# Reshaping an antibody against FliK, one variant at a time

The target was the flagellar hook-length control protein FliK from Bacillaceae, possibly just one domain of it.

Target, numbered sequentially: MSCCPEPQIVTVTTCNTFNTDQAAGDTPPGPVLIFSQATGSPSGYVTLTNFNASGDDANVSTDSTGLNIIATANPDNSVTVYVESLQELYVFSSTTGIQVLGQVTVQAIQTSRP

Starting antibody Fv, numbered sequentially along its heavy (H:) and light (L:) chains: VH: QVQLVQSGAEVKKPGASVKVSCKASGYTFTYYRMSWVRQAPGQGLEWMGVIDPGGDTKYAQKLQGRVTMTTDTSTSTAYMELRSLRSDDTAVYYCARIDGTNMDVWGQGTTVTVSS VL: DIQMTQSPSSLSASVGDRVTITCRASEDVYKGGSWYQQKPGKAPKLLIYATDKRETGVPSRFSGSGSGTDFTLTISSLQPEDFATYYCQQYLNGPTFGQGTKLEIK

The predicted pose of the binder on its target:
């Protein structure tokens, strides 16, 4: 029997659409930031949904260089992965200059503390 | 005609540094990341690191602290500097353009020999 | 680091043979497997990306297959120019290469 309330587990959900890997003005194609956490680095589930209209596979990485890819989905498909430390997520096409369209859903798992 | 042309072969002594250049042509240099890969004589390929158009880098853990990768966008040239050279750094060093997730265009290679 | 283990390390074959080279990743790399060909004194050349997609200009006798942790490169009918060393690679969580498979003339 605890005399103190237990911490509550809460989920913060974000949904970000993407339309990327086409150059726009001075913006080069490549990994594009679609999620940023200002404080903390919670764990959570990341779902990449790559729409049917995309020309190639879409990739999600945790870094701007595209080195740490956590998910890849072909057009008309989705992938969910667990991420231990959510900070930033980037999206890019498997082929530079080939448009990918879709969304990334982040379900960050946090404990609330009164 | 996408092309990566690297600087010439180098012979160095242990403890010295080497800086290899990789000049790009035939494409928009700032649209692509650049990777560096080396190959010791008779051995396989070893990834060294990557640099993006904004200058962000990631290096192989084994080389962290000894390697620096840079670019000069005005000349479309990538550079890789390896410091505190050892005899086991003797290898052919390649630059390779990253197209999405793959290294689709490679330089001709630069032989670096480290001998006492 | 995700390790890529190729099999076999070397292989002797004749022109016209069907050859299979396999690669196993230590972790799930989804469709992130690639194959490269390297001839002596030359830079590697990309053959297959995203597990089964052929790079532009690569002959149709080269094919890739697999998923997750197990990847296969198949050459359906060897030609004299196919004798080289082949490397698998993954680009998830830091690129890593297999140790190579040397394909030699029997």
């Amino acid at each position: 029997m605890s005399c103190c309330p237990e911490p509550q587990i809460v989920t913060v959900t974000t949904c970000n659409t993407f339309n990327t890997d086409q150059a726009a003005g001075d913006t080069p194609p490549g990994p594009v930031l679609i999620f940023s956490q200002a404080t903390g680095s919670p764990s959570g589930y990341v779902t990449l949904t790559n729409f049917n209209a995309s020309g190639d596979d879409a990739n999600v990485s945790t870094d701007s260089t595209g080195l740490n890819i956590i998910a890849t989905a072909n057009p008309d498909n989705s992938v969910t992965v667990y991420v231990e430390s959510l900070q930033e997520l980037y999206v890019f096409s498997s082929t530079t200059g080939i448009q990918v369209l879709g969304q990334v859903t982040v379900q960050a798992i946090q404990t609330s503390r009164p | 005609q996408v092309q990566l042309v690297q600087s010439g072969a180098e012979v160095k002594k242990p403890g010295a540094s080497v800086k290899v250049s990789c000049k790009a042509s035939g494409y928009t240099f700032t649209y692509y990341r650049m990777s560096w890969v080396r190959q010791a004589p008779g051995q396989g390929l070893e990834w060294m690191g990557v640099i993006d158009p904004g200058g962000d880098t990631k290096y192989a853990q084994k080389l962290q602290g000894r390697v620096t990768m840079t670019t000069d966008t005005s000349t479309s040239t990538a550079y890789m500097e390896l410091r505190s050279l050892r005899s086991d750094d003797t290898a052919v060093y390649y630059c390779a353009r990253i197209d999405g997730t793959n290294m689709d265009v490679w330089g001709q290679g630069t032989t670096v020999t480290v001998s006492s | 680091d995700i390790q890529m283990t190729q099999s076999p390390s070397s292989l002797s074959a004749s022109v016209g043979d069907r050859v299979t080279i396999t690669c196993r990743a230590s972790e799930d790399v989804y469709k992130g497997g690639s194959w490269y060909q390297q001839k002596p004194g030359k830079a590697p050349k990309l053959l297959i990306y995203a597990t089964d997609k052929r790079e532009t200009g690569v002959p149709s006798r080269f094919s890739g297959s697999g998923s997750g942790t197990d990847f296969t490169l198949t050459i359906s009918s060897l030609q004299p120019e196919d004798f080289a060393t082949y490397y698998c690679q993954q680009y998830l969580n830091g690129p890593t290469f297999g140790q190579g498979t040397k394909l030699e003339i029997k």

Every structure and every binding effect described here was computed, not measured.

## 1. H:D99R + L:A50L

Adding H:D99R + L:A50L to the binder was predicted to make binding much weaker, so the starting design stayed the incumbent. H:D99, in CDR-H3, had hydrogen-bonded to the target's T96, both side chain and backbone. L:A50, in CDR-L2, only grazed D57. The variant's pose was too uncertain to read new contacts. One likely reason is that arginine is larger than aspartate and reverses its charge.

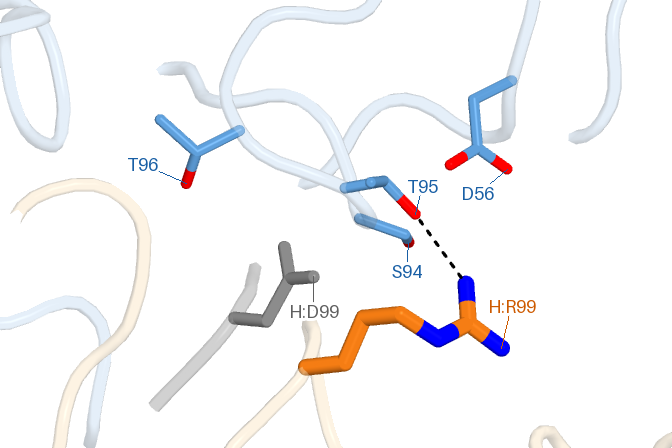
Close-up of H:D99R, with the old side chain in gray, the new one in orange and the target's D56, S94, T95 and T96 in blue. In every panel, a dashed line is a polar contact in that particular model; the text goes by what most predictions agree on, which may be fewer bonds.

## 2. H:Y31R + H:Y32G

Summary for H:Y31R + H:Y32G: a neutral change, by prediction, and the incumbent stayed. In CDR-H1, Y31 had rested against the target's P28 and P29, and Y32 against T96. Their replacements made only loose contacts around P28. Elsewhere, H:T28 and H:R97 gained hydrogen bonds to T27 and D26, while H:G100 lost its bond to T96 and L:K53 its salt bridge with D57. Those gains may have offset the losses.

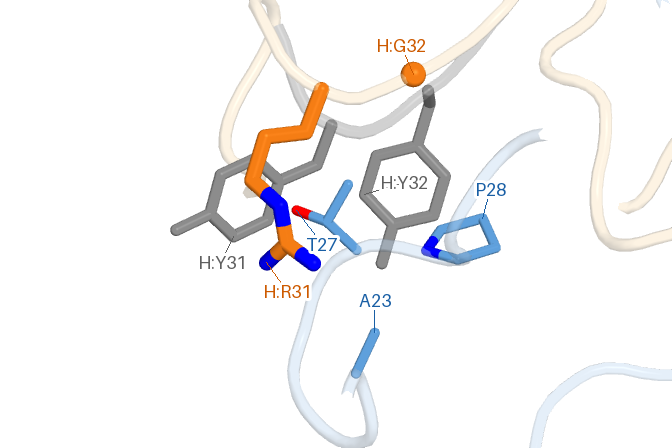
Close-up of H:Y31R + H:Y32G, the old binder laid onto the new pose, with the target's A23, T27 and P28.

## 3. H:Y32N + L:Y91D

Following H:Y32N + L:Y91D, the binder–target complex was predicted to show badly impaired binding, and the variant was dropped. H:Y32 had sat against the target's T96. L:Y91, in CDR-L3, had covered G66 and I69. No reliable new contacts could be read. The pair can't be separated, but a negative charge in place of an aromatic ring beside greasy I69 is a plausible culprit.

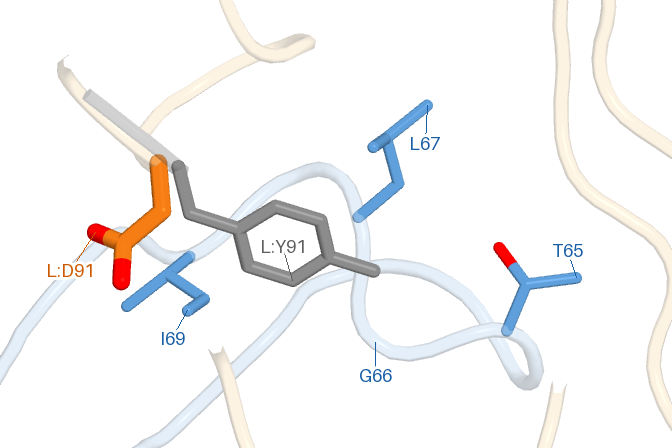
Close-up of L:Y91D, with the target's T65, G66, L67 and I69.

## 4. H:D99E + L:Y49F

With H:D99E + L:Y49F in place, binding was predicted to fall sharply, and the incumbent held. H:D99 was still the residue bonding to the target's T96; L:Y49, a framework residue, only brushed T95. The model could not place this variant dependably. Glutamate keeps aspartate's charge but is longer, so the extra length may have been the problem at position 99.

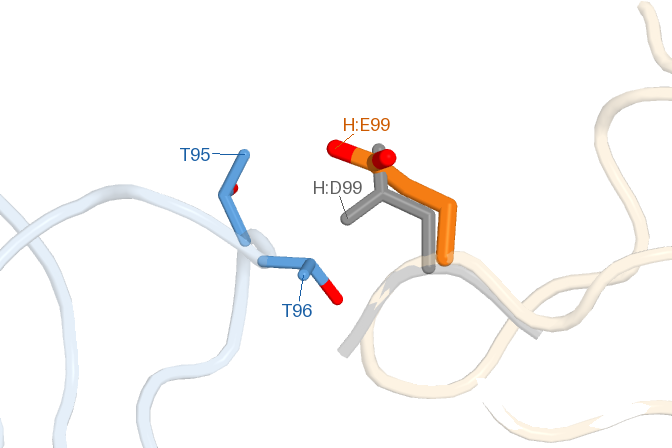
Close-up of H:D99E, with the target's T95 and T96.

## 5. H:D52N + H:D99N

H:D52N + H:D99N likely favored complex formation: the prediction was clearly better, and this variant became the incumbent. In CDR-H2, D52 had hydrogen-bonded to the target's S64; N52 bonded to that residue's backbone instead. N99 kept the bond to the backbone of T96 but not the one to its side chain. L:L92 also gained a backbone-to-backbone bond with I69. Both changes removed a negative charge at almost constant size, which may suit a target site containing D56, D57 and D63.

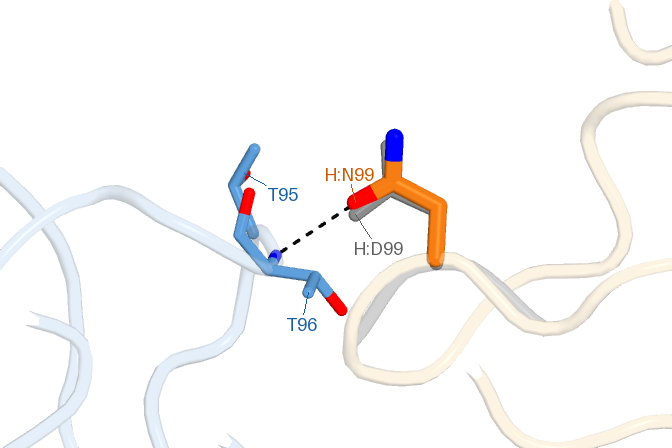
Close-up of H:D99N, with the target's T95 and T96.

## 6. H:R33Y + L:K31I

Adding H:R33Y + L:K31I to this new incumbent was predicted to make binding much weaker, so it was not kept. H:R33, in CDR-H1, had lain against the target's P31 and T65 and bonded to T65's backbone. Y33 kept the packing and bonded to S64's backbone instead. L:K31, in CDR-L1, gave up a hydrogen bond to N74, and I31 leaned on I69. Bonds from H:N52, H:K58 and L:L92 disappeared too, although H:N99 gained one to T96. Those losses point the right way, but don't fully explain so large a drop.

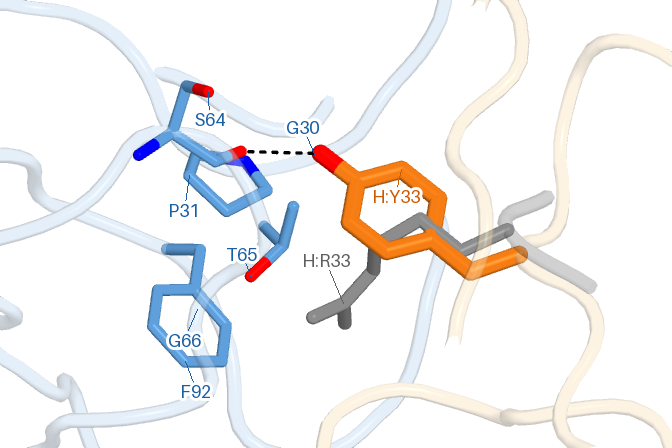
Close-up of H:R33Y, with the target's G30, P31, S64, T65, G66 and F92.

## 7. H:N99Q + H:G100S

Summary for H:N99Q + H:G100S: a severe setback, by prediction, and the incumbent stayed. These CDR-H3 neighbors both met the target's T96: N99 through its side chain, G100 through its own backbone. The variant gave no dependable pose. Both replacements are bulkier, so crowding next to T96 is a reasonable inference, though neither change can be blamed alone.

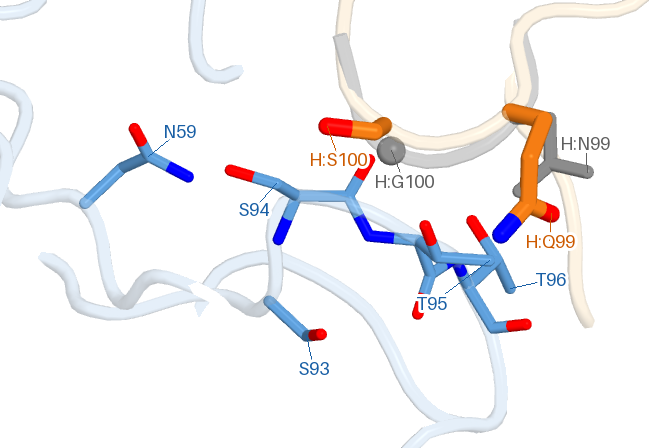
Close-up of H:N99Q + H:G100S, the variant laid onto the earlier design's pose, with the target's N59, S93, S94, T95 and T96.

## 8. H:T30S + L:N93Q

Following H:T30S + L:N93Q, the binder–target complex was predicted to show essentially unchanged binding, and the incumbent was retained. H:T30, in CDR-H1, had made only slight contact with the target's P28, and S30 made none that lasted. L:N93, in CDR-L3, had touched L67 and N68 lightly; Q93 still touched L67. Both were small changes between polar residues at marginal contacts, which probably explains the result.

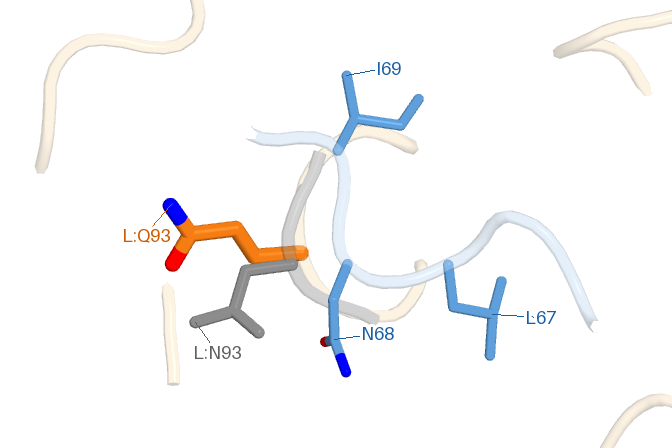
Close-up of L:N93Q, with the target's L67, N68 and I69.

## 9. H:R33Y + H:G100Q

With H:R33Y + H:G100Q in place, binding was predicted to fall steeply, and the incumbent stayed. R33 had served the target's P31 and T65, while G100's backbone had bonded to T96. The new arrangement could not be modelled with confidence. Glutamine brings a sizeable side chain where glycine had none, a likely source of trouble, but the tyrosine may have contributed.

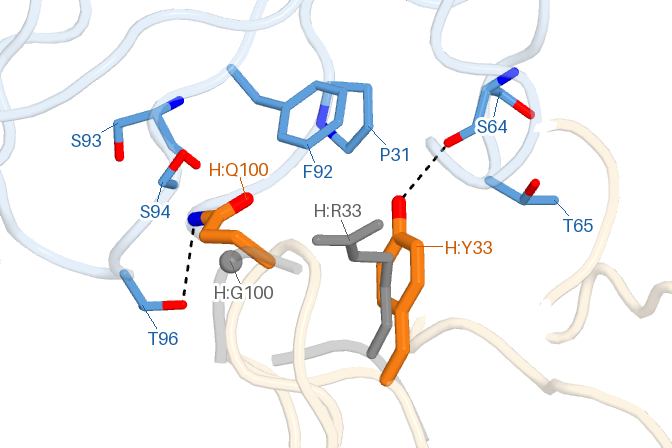
Close-up of H:R33Y + H:G100Q, with the target's P31, S64, T65, F92, S93, S94 and T96.

## 10. L:K31Q + L:L92H

L:K31Q + L:L92H likely left complex formation about unaffected, so the incumbent was kept. Q31 lost the lysine's hydrogen bond to the target's N74 and found no steady partner. In CDR-L3, H92 still covered I69 and bonded to its backbone through the side chain, replacing L92's backbone-to-backbone bond. That preserved contact with I69 may be why little changed.

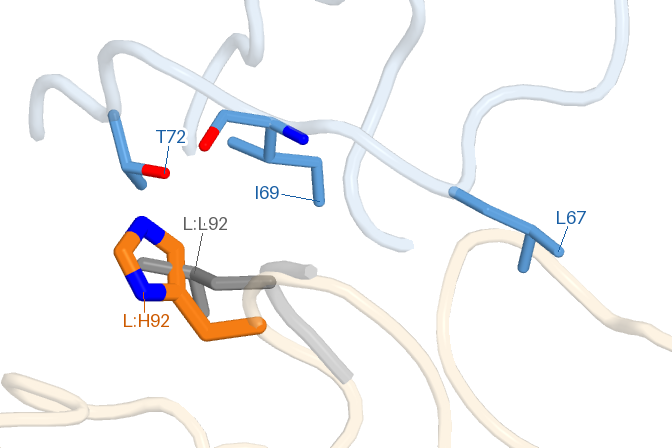
Close-up of L:L92H, with the target's L67, I69 and T72.

## 11. H:G100M + L:Y91R

Adding H:G100M + L:Y91R to the binder was predicted to make binding much weaker, and the incumbent stood. H:G100 had offered its backbone to the target's T96, and L:Y91 had covered I69. No trustworthy contacts came out of the model. Methionine adds bulk and arginine adds charge beside a nonpolar residue; either could have done the damage.

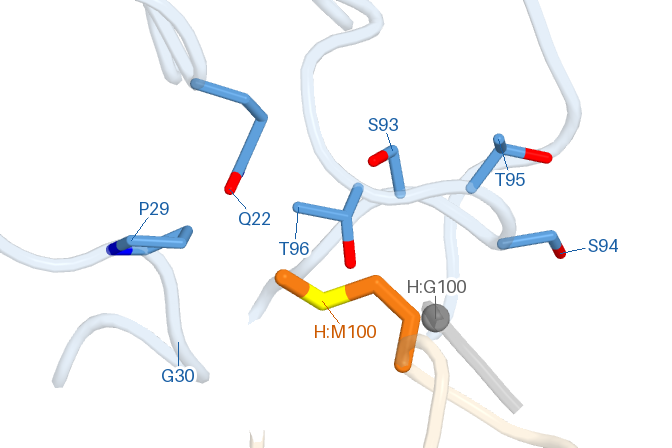
Close-up of H:G100M, with the target's Q22, P29, G30, S93, S94, T95 and T96.

## 12. H:K58L + H:N102R

Summary for H:K58L + H:N102R: a clear improvement, by prediction, and a new incumbent. In CDR-H2, K58 had covered the target's L67 and bonded to N68; L58 kept the first contact and lost the second. In CDR-H3, N102 had only skimmed S94, whereas R102 bonded to S94's backbone and to T95. Arginine's longer, polar side chain probably helped there, but the pair was tried together.

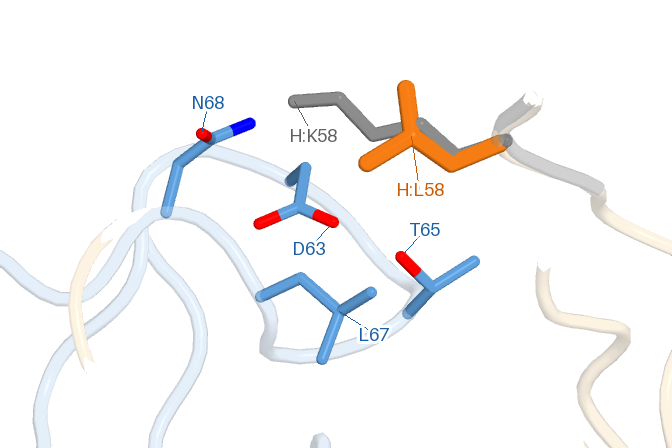
Close-up of H:K58L, with the target's D63, T65, L67 and N68.

## 13. H:I98D + H:N99Y

Following H:I98D + H:N99Y, the binder–target complex was predicted to show badly impaired binding, and the variant was set aside. I98 had made light contact with the target's T96, and N99 had bonded to its backbone. The variant's own contacts were too uncertain to interpret. Tyrosine is far bulkier than asparagine, a likely factor, while the new charge at 98 remains a second suspect.

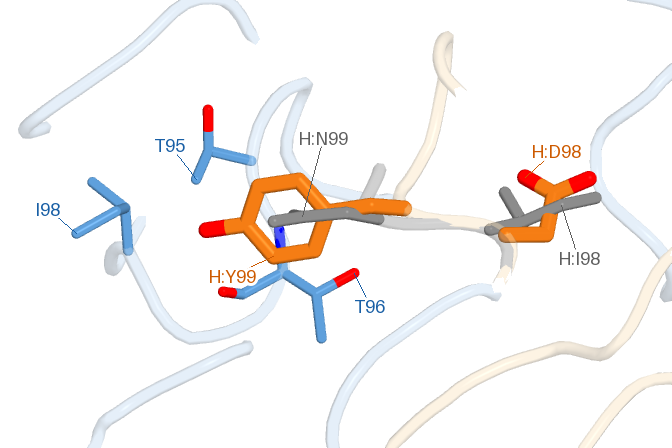
Close-up of H:I98D + H:N99Y, the variant laid onto the earlier design's pose, with the target's T95, T96 and I98.

## 14. H:Y31F + H:G100Y

With H:Y31F + H:G100Y in place, binding was predicted to drop heavily, and the incumbent held. Y31 had rested on the target's P29, and G100's backbone had bonded to T96. The model again offered no dependable pose. Y31F removes only a hydroxyl, so the large ring at position 100 seems the likelier cause.

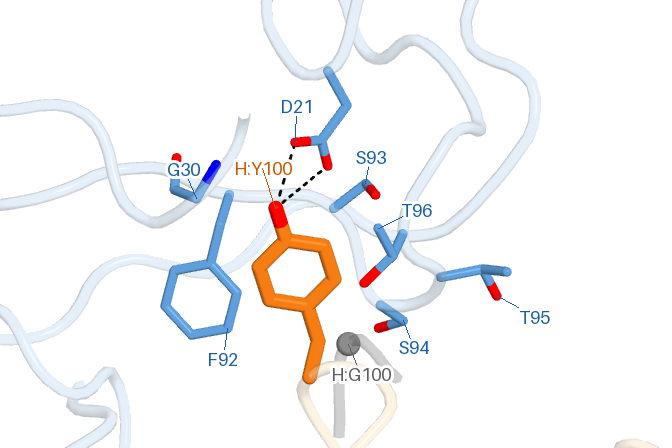
Close-up of H:G100Y, with the target's D21, G30, F92, S93, S94, T95 and T96.

## 15. H:R33F + H:D56E

H:R33F + H:D56E likely disfavored complex formation, plainly though not drastically, and the incumbent stayed. F33 still lay against the target's P31 and T65 but lost the bond to T65's backbone. E56, in CDR-H2, kept D56's bond to S64. H:N52 lost its bond to S64's backbone, while H:Y31 gained contact with A23. Phenylalanine cannot hydrogen-bond through its side chain, which probably cost something at position 33.

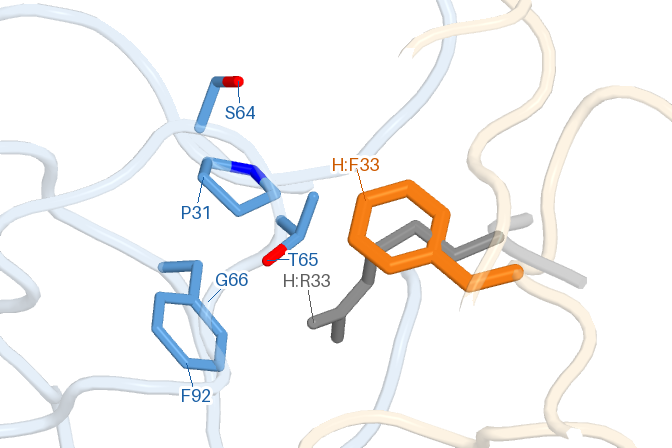
Close-up of H:R33F, with the target's P31, S64, T65, G66 and F92.

## 16. H:T101V + L:L92Y

Adding H:T101V + L:L92Y to the binder was predicted to make binding clearly tighter, and the variant became the incumbent. In CDR-H3, V101 kept T101's contacts with the target's F92 and S94, including the backbone-to-backbone bond. L:Y92 kept L92's contacts with I69, then added packing on I70 and bonds to the backbones of I70 and A71. Tyrosine's larger, partly polar side chain probably accounts for those extra contacts, though the gain belongs to the pair.

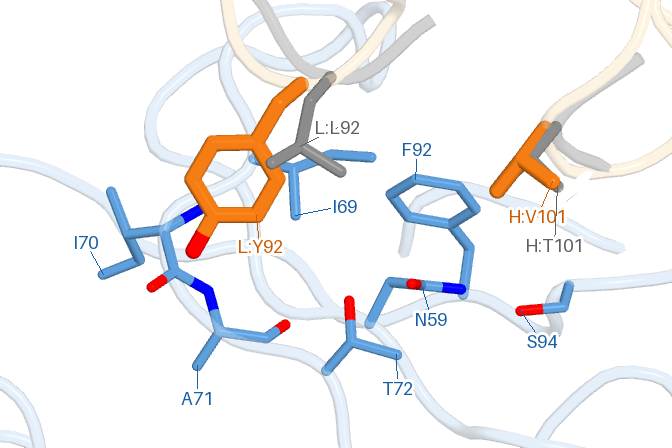
Close-up of H:T101V + L:L92Y, with the target's N59, I69, I70, A71, T72, F92 and S94.

## The best design and what this target wants

That last variant was the overall best, predicted to bind far better than the start. It carried H:D52N, H:K58L, H:D99N, H:T101V, H:N102R and L:L92Y.

Best design: VH: QVQLVQSGAEVKKPGASVKVSCKASGYTFTYYRMSWVRQAPGQGLEWMGVINPGGDTLYAQKLQGRVTMTTDTSTSTAYMELRSLRSDDTAVYYCARINGVRMDVWGQGTTVTVSS VL: DIQMTQSPSSLSASVGDRVTITCRASEDVYKGGSWYQQKPGKAPKLLIYATDKRETGVPSRFSGSGSGTDFTLTISSLQPEDFATYYCQQYYNGPTFGQGTKLEIK

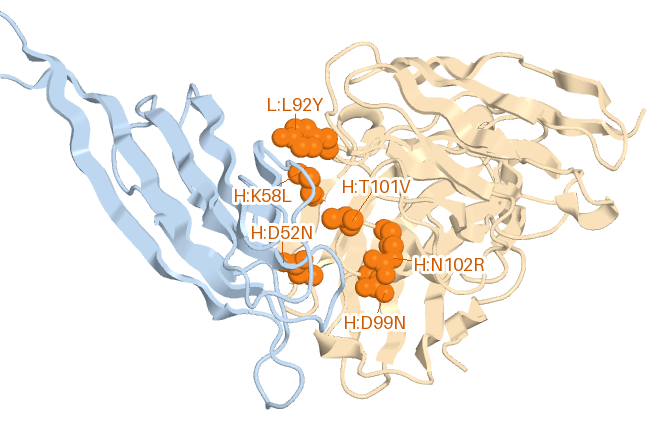
The whole final complex, with the target in pale blue, the binder in pale orange and the side chains that differ from the start as orange spheres.

The predictions favored a compact CDR-H3 next to the target's T96. At H:99, asparagine arrived with a gain, while arginine, glutamate, glutamine and tyrosine all came with steep losses. At H:100, glycine looked best left alone: serine, glutamine, methionine and tyrosine each accompanied a collapse, though always with a partner change. Nearby, H:101 favored a small side chain against F92, and H:102 a long polar one reaching S94 and T95.

Arginine at H:33 was favored over tyrosine or phenylalanine, since packing on P31 and T65 did not seem enough. Asparagine at H:52 and an acid at H:56 served S64, while a nonpolar residue at H:58 suited L67.

On the light chain, the predictions favored an aromatic at L:91 over I69 and a tyrosine at L:92 along I69, I70 and A71. Charge at L:91 is best avoided, with the caution that both charged versions had partners. L:K53 was never changed, but its positive charge matched the target's D56 and D57. The edges, H:30, H:31 and L:93, appeared more forgiving.